# Side-chain swaps in a minibinder against a BLUF domain protein

The target is a BLUF domain-containing protein from Pseudomonadota.

Target sequence: MLVQLTYASRTAGILGAIDVKDILTASKRNNALVGVTGALCLSNGIFLQQLEGDKTEVNALYHRLLRDERHRDPAILDFSEITQRRFGSWSMGLLSTLEENRQLFQKYSVTRDFDPYAMSIPSLRAFFSEVVDNVRWLG

Starting binder sequence: DPNRPTYDIIAGMPILPNGKTAMVVLLRGPEKFRPKVEELADELRKEFGTDPDVEFALRVSFYPN

The two are predicted to dock like this:
Amino acid sequence: MLVQLTYASRTAGILGAIDVKDILTASKRNNALVGVTGALCLSNGIFLQQLEGDKTEVNALYHRLLRDERHRDPAILDFSEITQRRFGSWSMGLLSTLEENRQLFQKYSVTRDFDPYAMSIPSLRAFFSEVVDNVRWLG
Amino acid sequence: DPNRPTYDIIAGMPILPNGKTAMVVLLRGPEKFRPKVEELADELRKEFGTDPDVEFALRVSFYPN
Repeated sequence: MLVQLTYASRTAGILGAIDVKDILTASKRNNALVGVTGALCLSNGIFLQQLEGDKTEVNALYHRLLRDERHRDPAILDFSEITQRRFGSWSMGLLSTLEENRQLFQKYSVTRDFDPYAMSIPSLRAFFSEVVDNVRWLG
Repeated sequence: DPNRPTYDIIAGMPILPNGKTAMVVLLRGPEKFRPKVEELADELRKEFGTDPDVEFALRVSFYPN
């Protein structure tokens, strides 16, 4: 069963370069090993992740995220069954669209600051749709 | 530490038809910390840009102080 989980947490402190590398490495590993696709965003001390995959594997990953001491105030913002992956097939859009928005994290926020905890589910889904639609494979 | 930069990051990880992982990273940071942001970008390129199982793309941008 294919599911989509949207999850937020706060950073335990100011994350450095090593922490960023570790987070991206873990995301790569989960993608490669258990076929979890998605996106993560870090801004204003807040992690926002959208994960897609088999229900059992996504639940197992969420439980591991709950035990990660770099994360505080964890919250499930949305959890649903889906019929197809959003991140499983990327369109070849122009990256310049993201540059024109200057503060992508703030575009969908209720306030001027990026705050996923306050965003509606439709706004969260639109935010990740824009990430997918505007990312260009350079390569 | 007030002199340590914060980073805005968007990263996406789809599965490519060839079985490789695409890792697309948008890294954004304050202009006043440009050398530190560029250092992180270089470290990400070294870590992921040389991985034969990953097709890596990174875009770096800056916002005013």

All structures and outcomes here are computed predictions, and none has been confirmed by experiment.

## The third strand and the N-terminus

Q: Binder R59, on the third strand, has no lasting contact with the target. What does R59K do?

A: The prediction is essentially unchanged, so the starting design remains the incumbent, the best so far and the basis for the next round. Lysine reaches target L138, but keeping a flexible, positive side chain probably alters little.

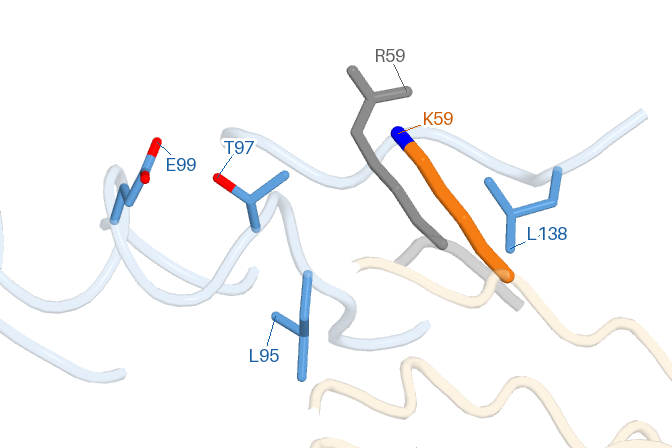
R59K near target L95, T97, E99 and L138, with the old side chain gray, the new one orange and target residues blue. Only one of the repeated predictions is pictured each time, with dashes for its possible hydrogen bonds; a bond that most other predictions lack is treated as absent in the text.

Q: Binder D1, in the opening loop, only grazes target I14. Does D1A matter?

A: It makes no appreciable difference in silico and is not kept. Alanine has no steady partner, which suggests that the original contact contributes little.

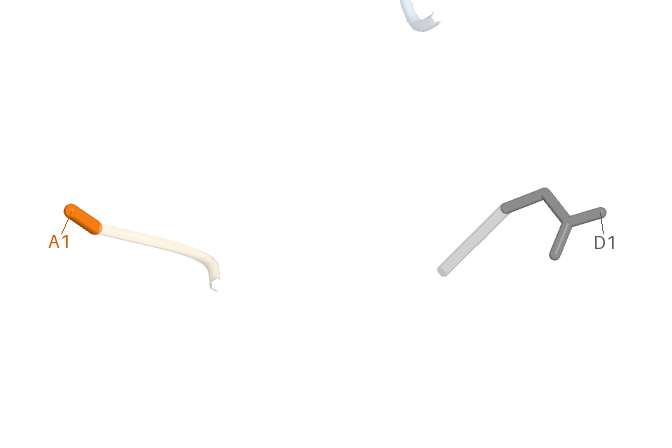
D1A, with the old binder overlaid on the new pose and no target residue close enough to draw.

Q: On the third strand, binder F56 brushes target W137 and L138. What comes of a larger ring, F56W?

A: The variant ties with the incumbent, which stays. Tryptophan finds no lasting target contact, so its extra surface apparently goes unused.

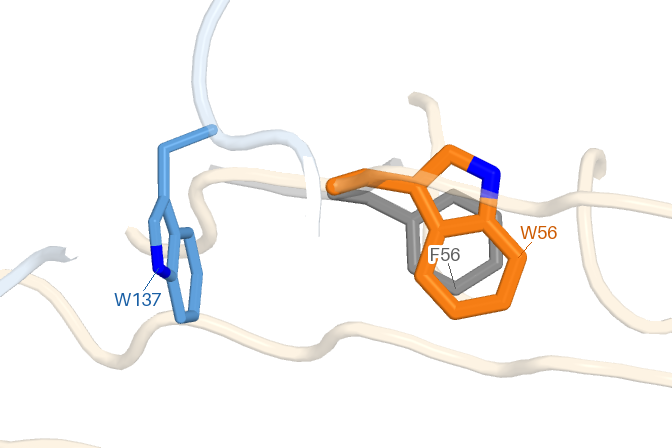
F56W beside target W137.

## The strands and the loop after the first

Q: Binder D8, on the first strand, hydrogen-bonds to target S43 and touches F105, while binder loop residue I15 lies against target G35 and T37. How does D8N+I15Q fare?

A: The predicted effect is neutral, and neither swap is kept. Asparagine retains the bond to target S43 and meets V110; glutamine pairs its backbone with target F87 and touches G88. The new contacts may simply offset the old.

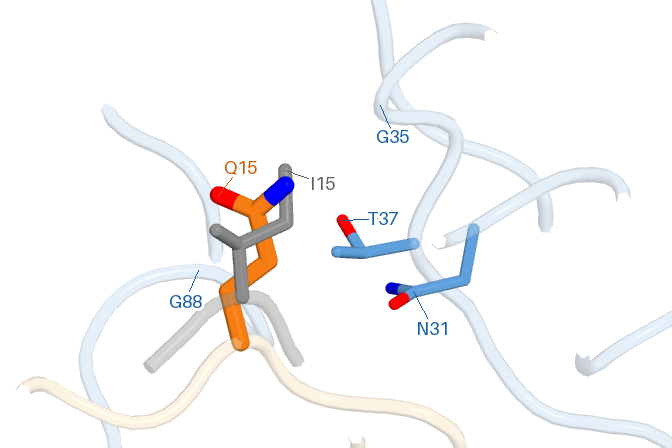
I15Q among target N31, G35, T37 and G88.

Q: Third-strand binder residue E55 rests against target W137. What if E55D shortens it?

A: The result is about level, and the incumbent stands. Aspartate loses steady touch with the target, so this contact seems dispensable.

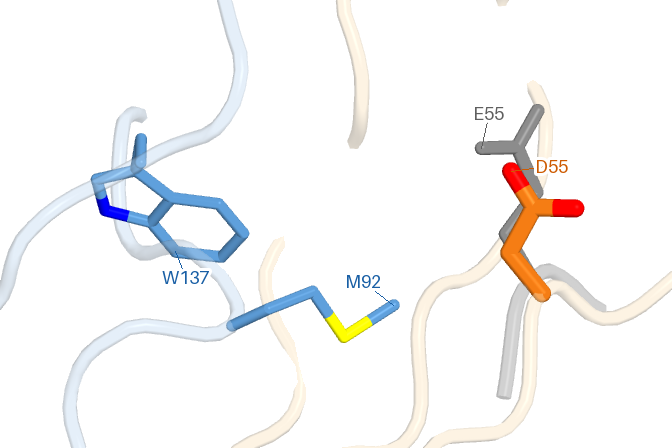
E55D near target M92 and W137.

Q: Binder T21, on the second strand, hydrogen-bonds to target N31. What follows from T21I?

A: Predicted binding hardly moves, and threonine stays. Isoleucine lies against target N31 and A32, perhaps making up in packing for the lost hydrogen bond.

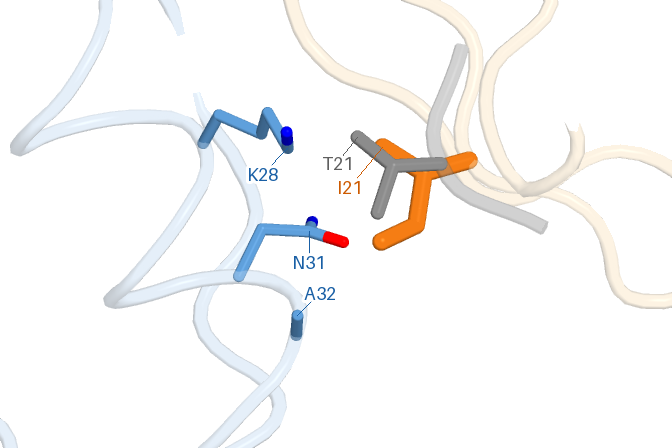
T21I with target K28, N31 and A32.

Q: On the binder's third strand, A57 touches target W137, and R59 lacks a regular partner. What does A57D+R59W bring?

A: The pair underperforms in silico and is dropped. Aspartate meets target M92 and tryptophan meets target L95, while binder V24 loses target W137. A charge beside that nonpolar patch may be costly, but this round cannot separate the swaps.

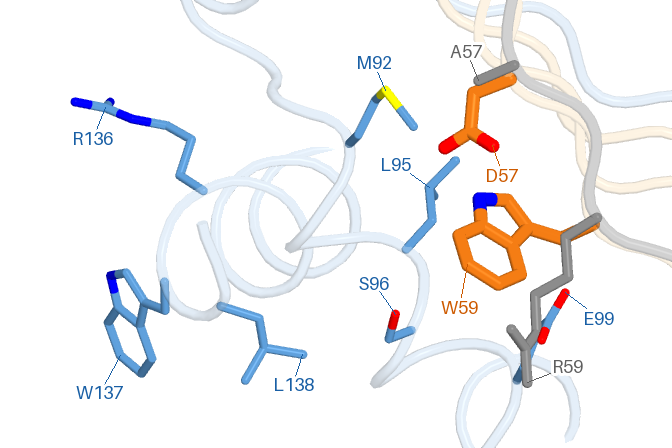
A57D+R59W with target residues including M92, L95 and W137.

Q: Second-strand binder residue M23 lies against target L24 and K28, and binder E55 against target W137. What about M23G+E55D?

A: The predicted effect is negative, so the incumbent holds. Glycine makes no steady contact, and aspartate only skims target M92. Since E55D alone is neutral, M23G is the likelier cause: it removes nonpolar packing and may loosen the strand.

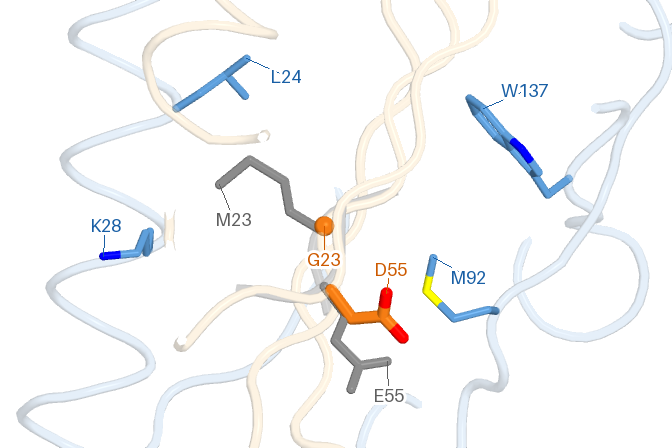
M23G+E55D with target L24, K28, M92 and W137.

Q: Binder L26, also on the second strand, contacts target L95 and L98. How does L26V compare?

A: The two come out about even, and leucine remains. Valine still reaches target L98, which may be enough here.

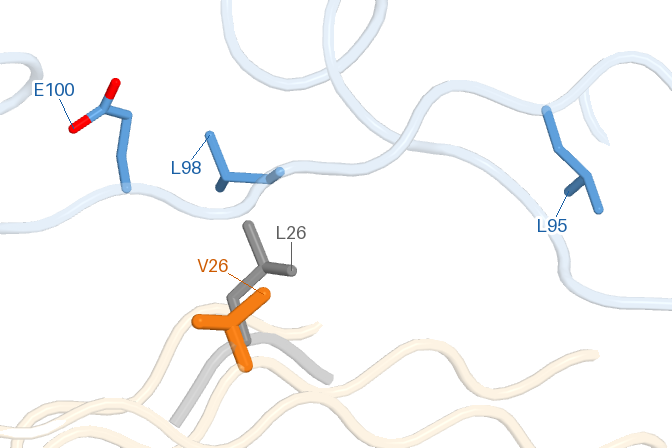
L26V near target L95, L98 and E100.

Q: On the same strand, binder A22 sits against target W137. What happens with A22V?

A: No real change is predicted, and the swap is set aside. Valine lightly touches target M92, and its added bulk seems to find no pocket to fill.

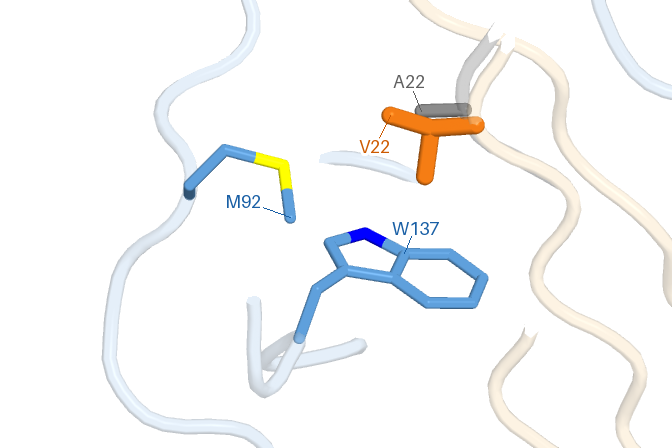
A22V beside target M92 and W137.

## The helix and the neighbouring strands

Q: K36, in the binder's helix, has no consistent target partner. What is the effect of K36F?

A: This variant is predicted to bind more tightly and becomes the incumbent. Phenylalanine only grazes target L15, but binder Y7 gains a hydrogen bond to that residue's backbone and contacts with target V20 and L42. The benefit may therefore be indirect, with the ring helping to seat the tyrosine.

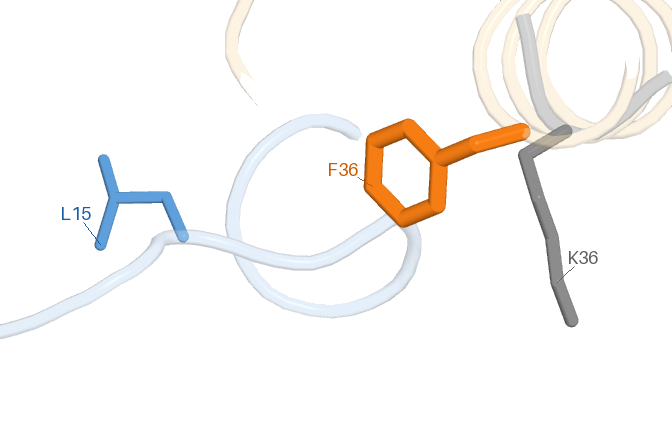
K36F beside target L15.

Q: First-strand binder residue I9 touches target V20 and pairs its backbone with target L42. Does the isomer swap I9L change anything?

A: It outperforms the incumbent in silico and is carried forward. Leucine keeps the backbone bond and rests its side chain on target L42, although binder Y7 and M23 give up some packing. Branching farther from the backbone may fit this site better.

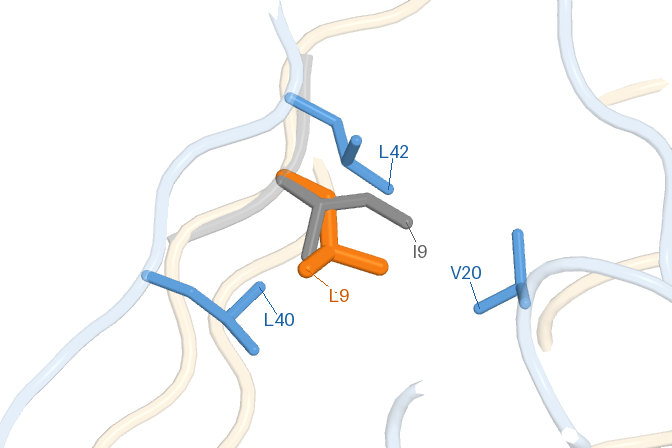
I9L with target V20, L40 and L42.

Q: Binder R28, on the second strand, skims target R102, and binder L40, in the helix, contacts target A17 and V20. Where does R28S+L40I lead?

A: The predicted effect is positive, and both swaps join the incumbent. Serine lightly touches target N101 and R102, while isoleucine keeps leucine's partners. Binder I10 and L26 gain contacts with target N101, though binder E43 loses its salt bridge to target K21. Removing an arginine from beside another may ease repulsion, but neither swap is tested alone.

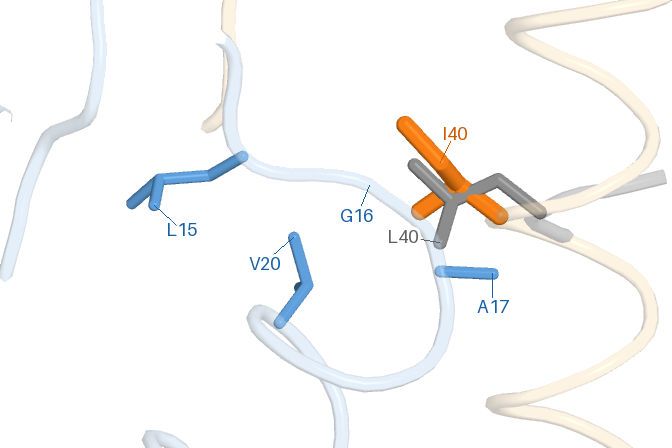
L40I with target L15, G16, A17 and V20.

Q: Binder loop residue I15 now touches target T37 and R85 and shares a backbone bond with target G88; binder S61, on the third strand, brushes target L98 and E99. What does I15A+S61E do?

A: The comparison is a draw, leaving the incumbent in place. Alanine bonds through its backbone to target F87 and touches G88, while glutamate skims target E99, E100 and N101. A large side chain seems unnecessary at binder position 15.

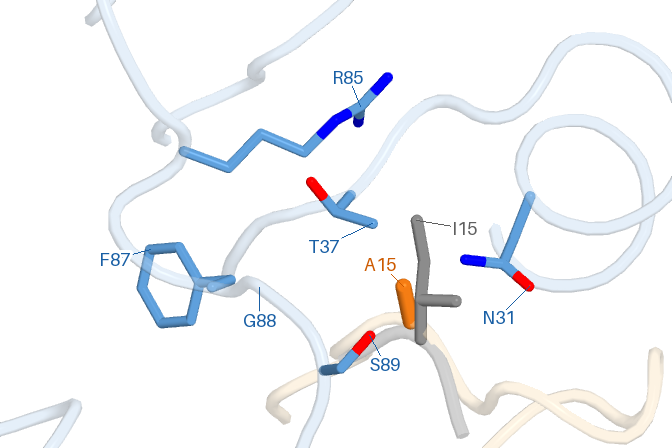
I15A with target residues including T37, R85, F87 and G88.

## The first strand and its adjoining loop

Q: Binder L9 meets target L42 through both backbone and side chain. How does the bulkier L9W fare?

A: Tighter binding is predicted, making this the new incumbent. Tryptophan preserves the backbone bond and spans target V20, L24, L40, L42 and F47. Its broad ring probably fills a hydrophobic pocket that isoleucine and leucine only partly occupy.

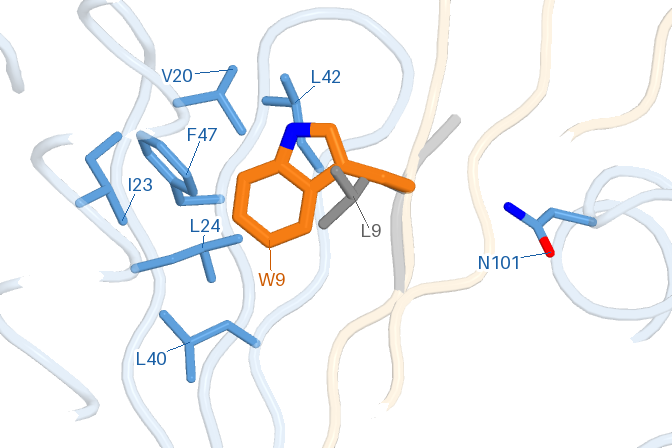
L9W among target residues including V20, L24, L40, L42 and F47.

Q: In this incumbent, binder I15 rests on target T37. What happens to the loop with I15P?

A: The variant is predicted to bind more weakly and is discarded. Proline touches target T37 and G88, so lost packing is no explanation. Because glutamine and alanine are tolerated in their paired swaps, proline's rigidity or missing backbone NH may be responsible.

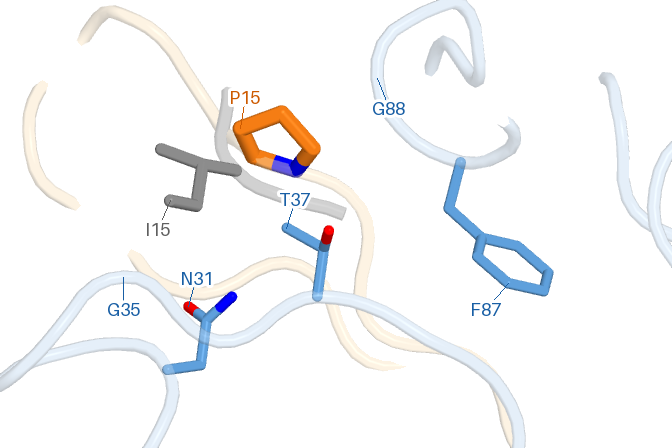
I15P near target N31, G35, T37, F87 and G88.

## Across the binder's sheet

Q: On the second strand, binder L26 touches target N134 and V135, and both its backbone and binder S28 hydrogen-bond to target N101. What results from L26K+S28H?

A: The predicted effect is negative, and neither swap stays. Lysine keeps the backbone bond and adds a hydrogen bond to target N134 but leaves V135; histidine meets target E100, N101 and R102 without serine's hydrogen bond. Binder S61 and Y63 lose target E99 and E100, respectively. Lost nonpolar contact, crowding or both could account for it.

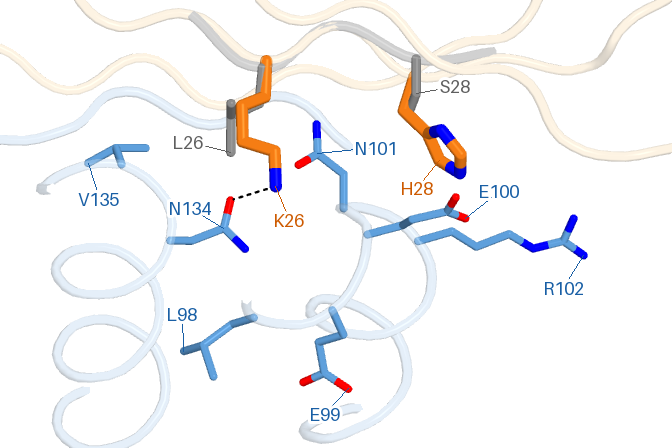
L26K+S28H with target residues including E100, N101, R102, N134 and V135.

Q: First-strand binder residue I10 contacts target C41, N101 and F105, and second-strand binder M23 contacts target L24. How does I10M+M23V compare?

A: It underperforms by a wide margin in silico and is rejected. The new methionine adds target L104 and V131, while valine touches target K28 instead of L24. Binder D8 and L26 both lose hydrogen bonds to target N101. Either that disruption or the lost packing against target L24 could matter, and the swaps cannot be judged separately.

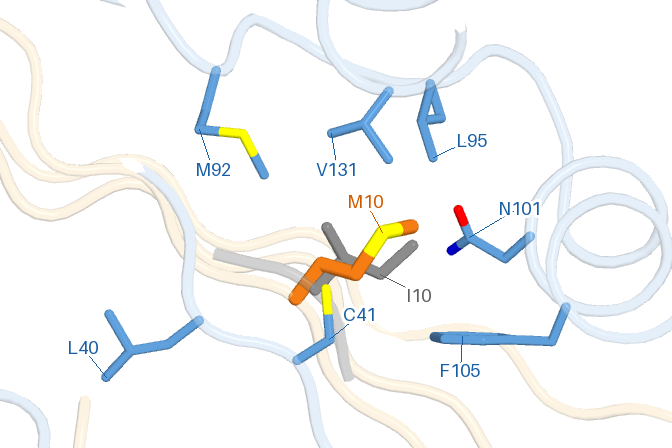
I10M with target residues including C41, N101, F105 and V131.

Q: Binder R59, on the third strand, now hydrogen-bonds to the backbone of target S96. What does R59Y do?

A: Weaker binding is predicted, so arginine stays. Tyrosine lies against target L94 and L95, but the hydrogen bond disappears and binder A57 loses target W137. With lysine neutral and tryptophan part of an unfavorable pair, this position may prefer a flexible, positive side chain to a ring.

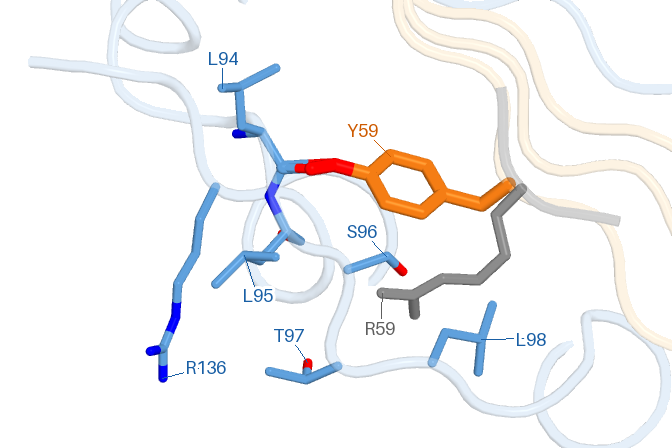
R59Y with target residues including L94, L95 and S96.

## The whole interface

The best design overall carries I9W+R28S+K36F+L40I and is predicted to bind far more tightly than the start, with a confidently modelled interface.

Final binder sequence: DPNRPTYDWIAGMPILPNGKTAMVVLLSGPEKFRPFVEEIADELRKEFGTDPDVEFALRVSFYPN

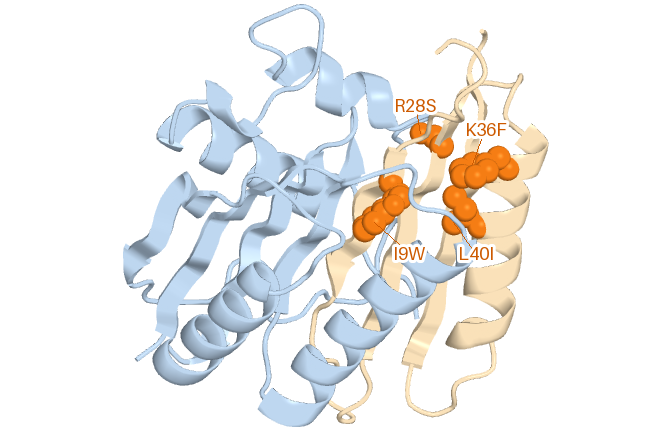
The final complex, with the target pale blue, the binder pale orange and side chains that differ from the start as orange spheres.

The predictions favor a binder whose first strand pairs with the target's backbone, joining binder positions 9, 11 and 13 to target L42, L40 and G38. At binder position 9 they favor a large hydrophobic side chain, with tryptophan ahead of leucine and leucine ahead of isoleucine.

They also favor nonpolar cover along target residues 14 to 25, supplied by binder Y7, M23, F36, I40, L44 and F48, with binder D51 forming a salt bridge to target K28 nearby. Around target N101, the preferred arrangement has binder I10 alongside hydrogen bonds from binder D8, the L26 backbone and a small, polar S28. Support for S28 and I40 comes only as a pair.

On the binder, the predictions argue against proline at 15, an aromatic ring at 59 and probably a shorter side chain at 23. Methionine at 10, lysine at 26, histidine at 28 and aspartate at 57 also warrant caution, though each appears only alongside another swap.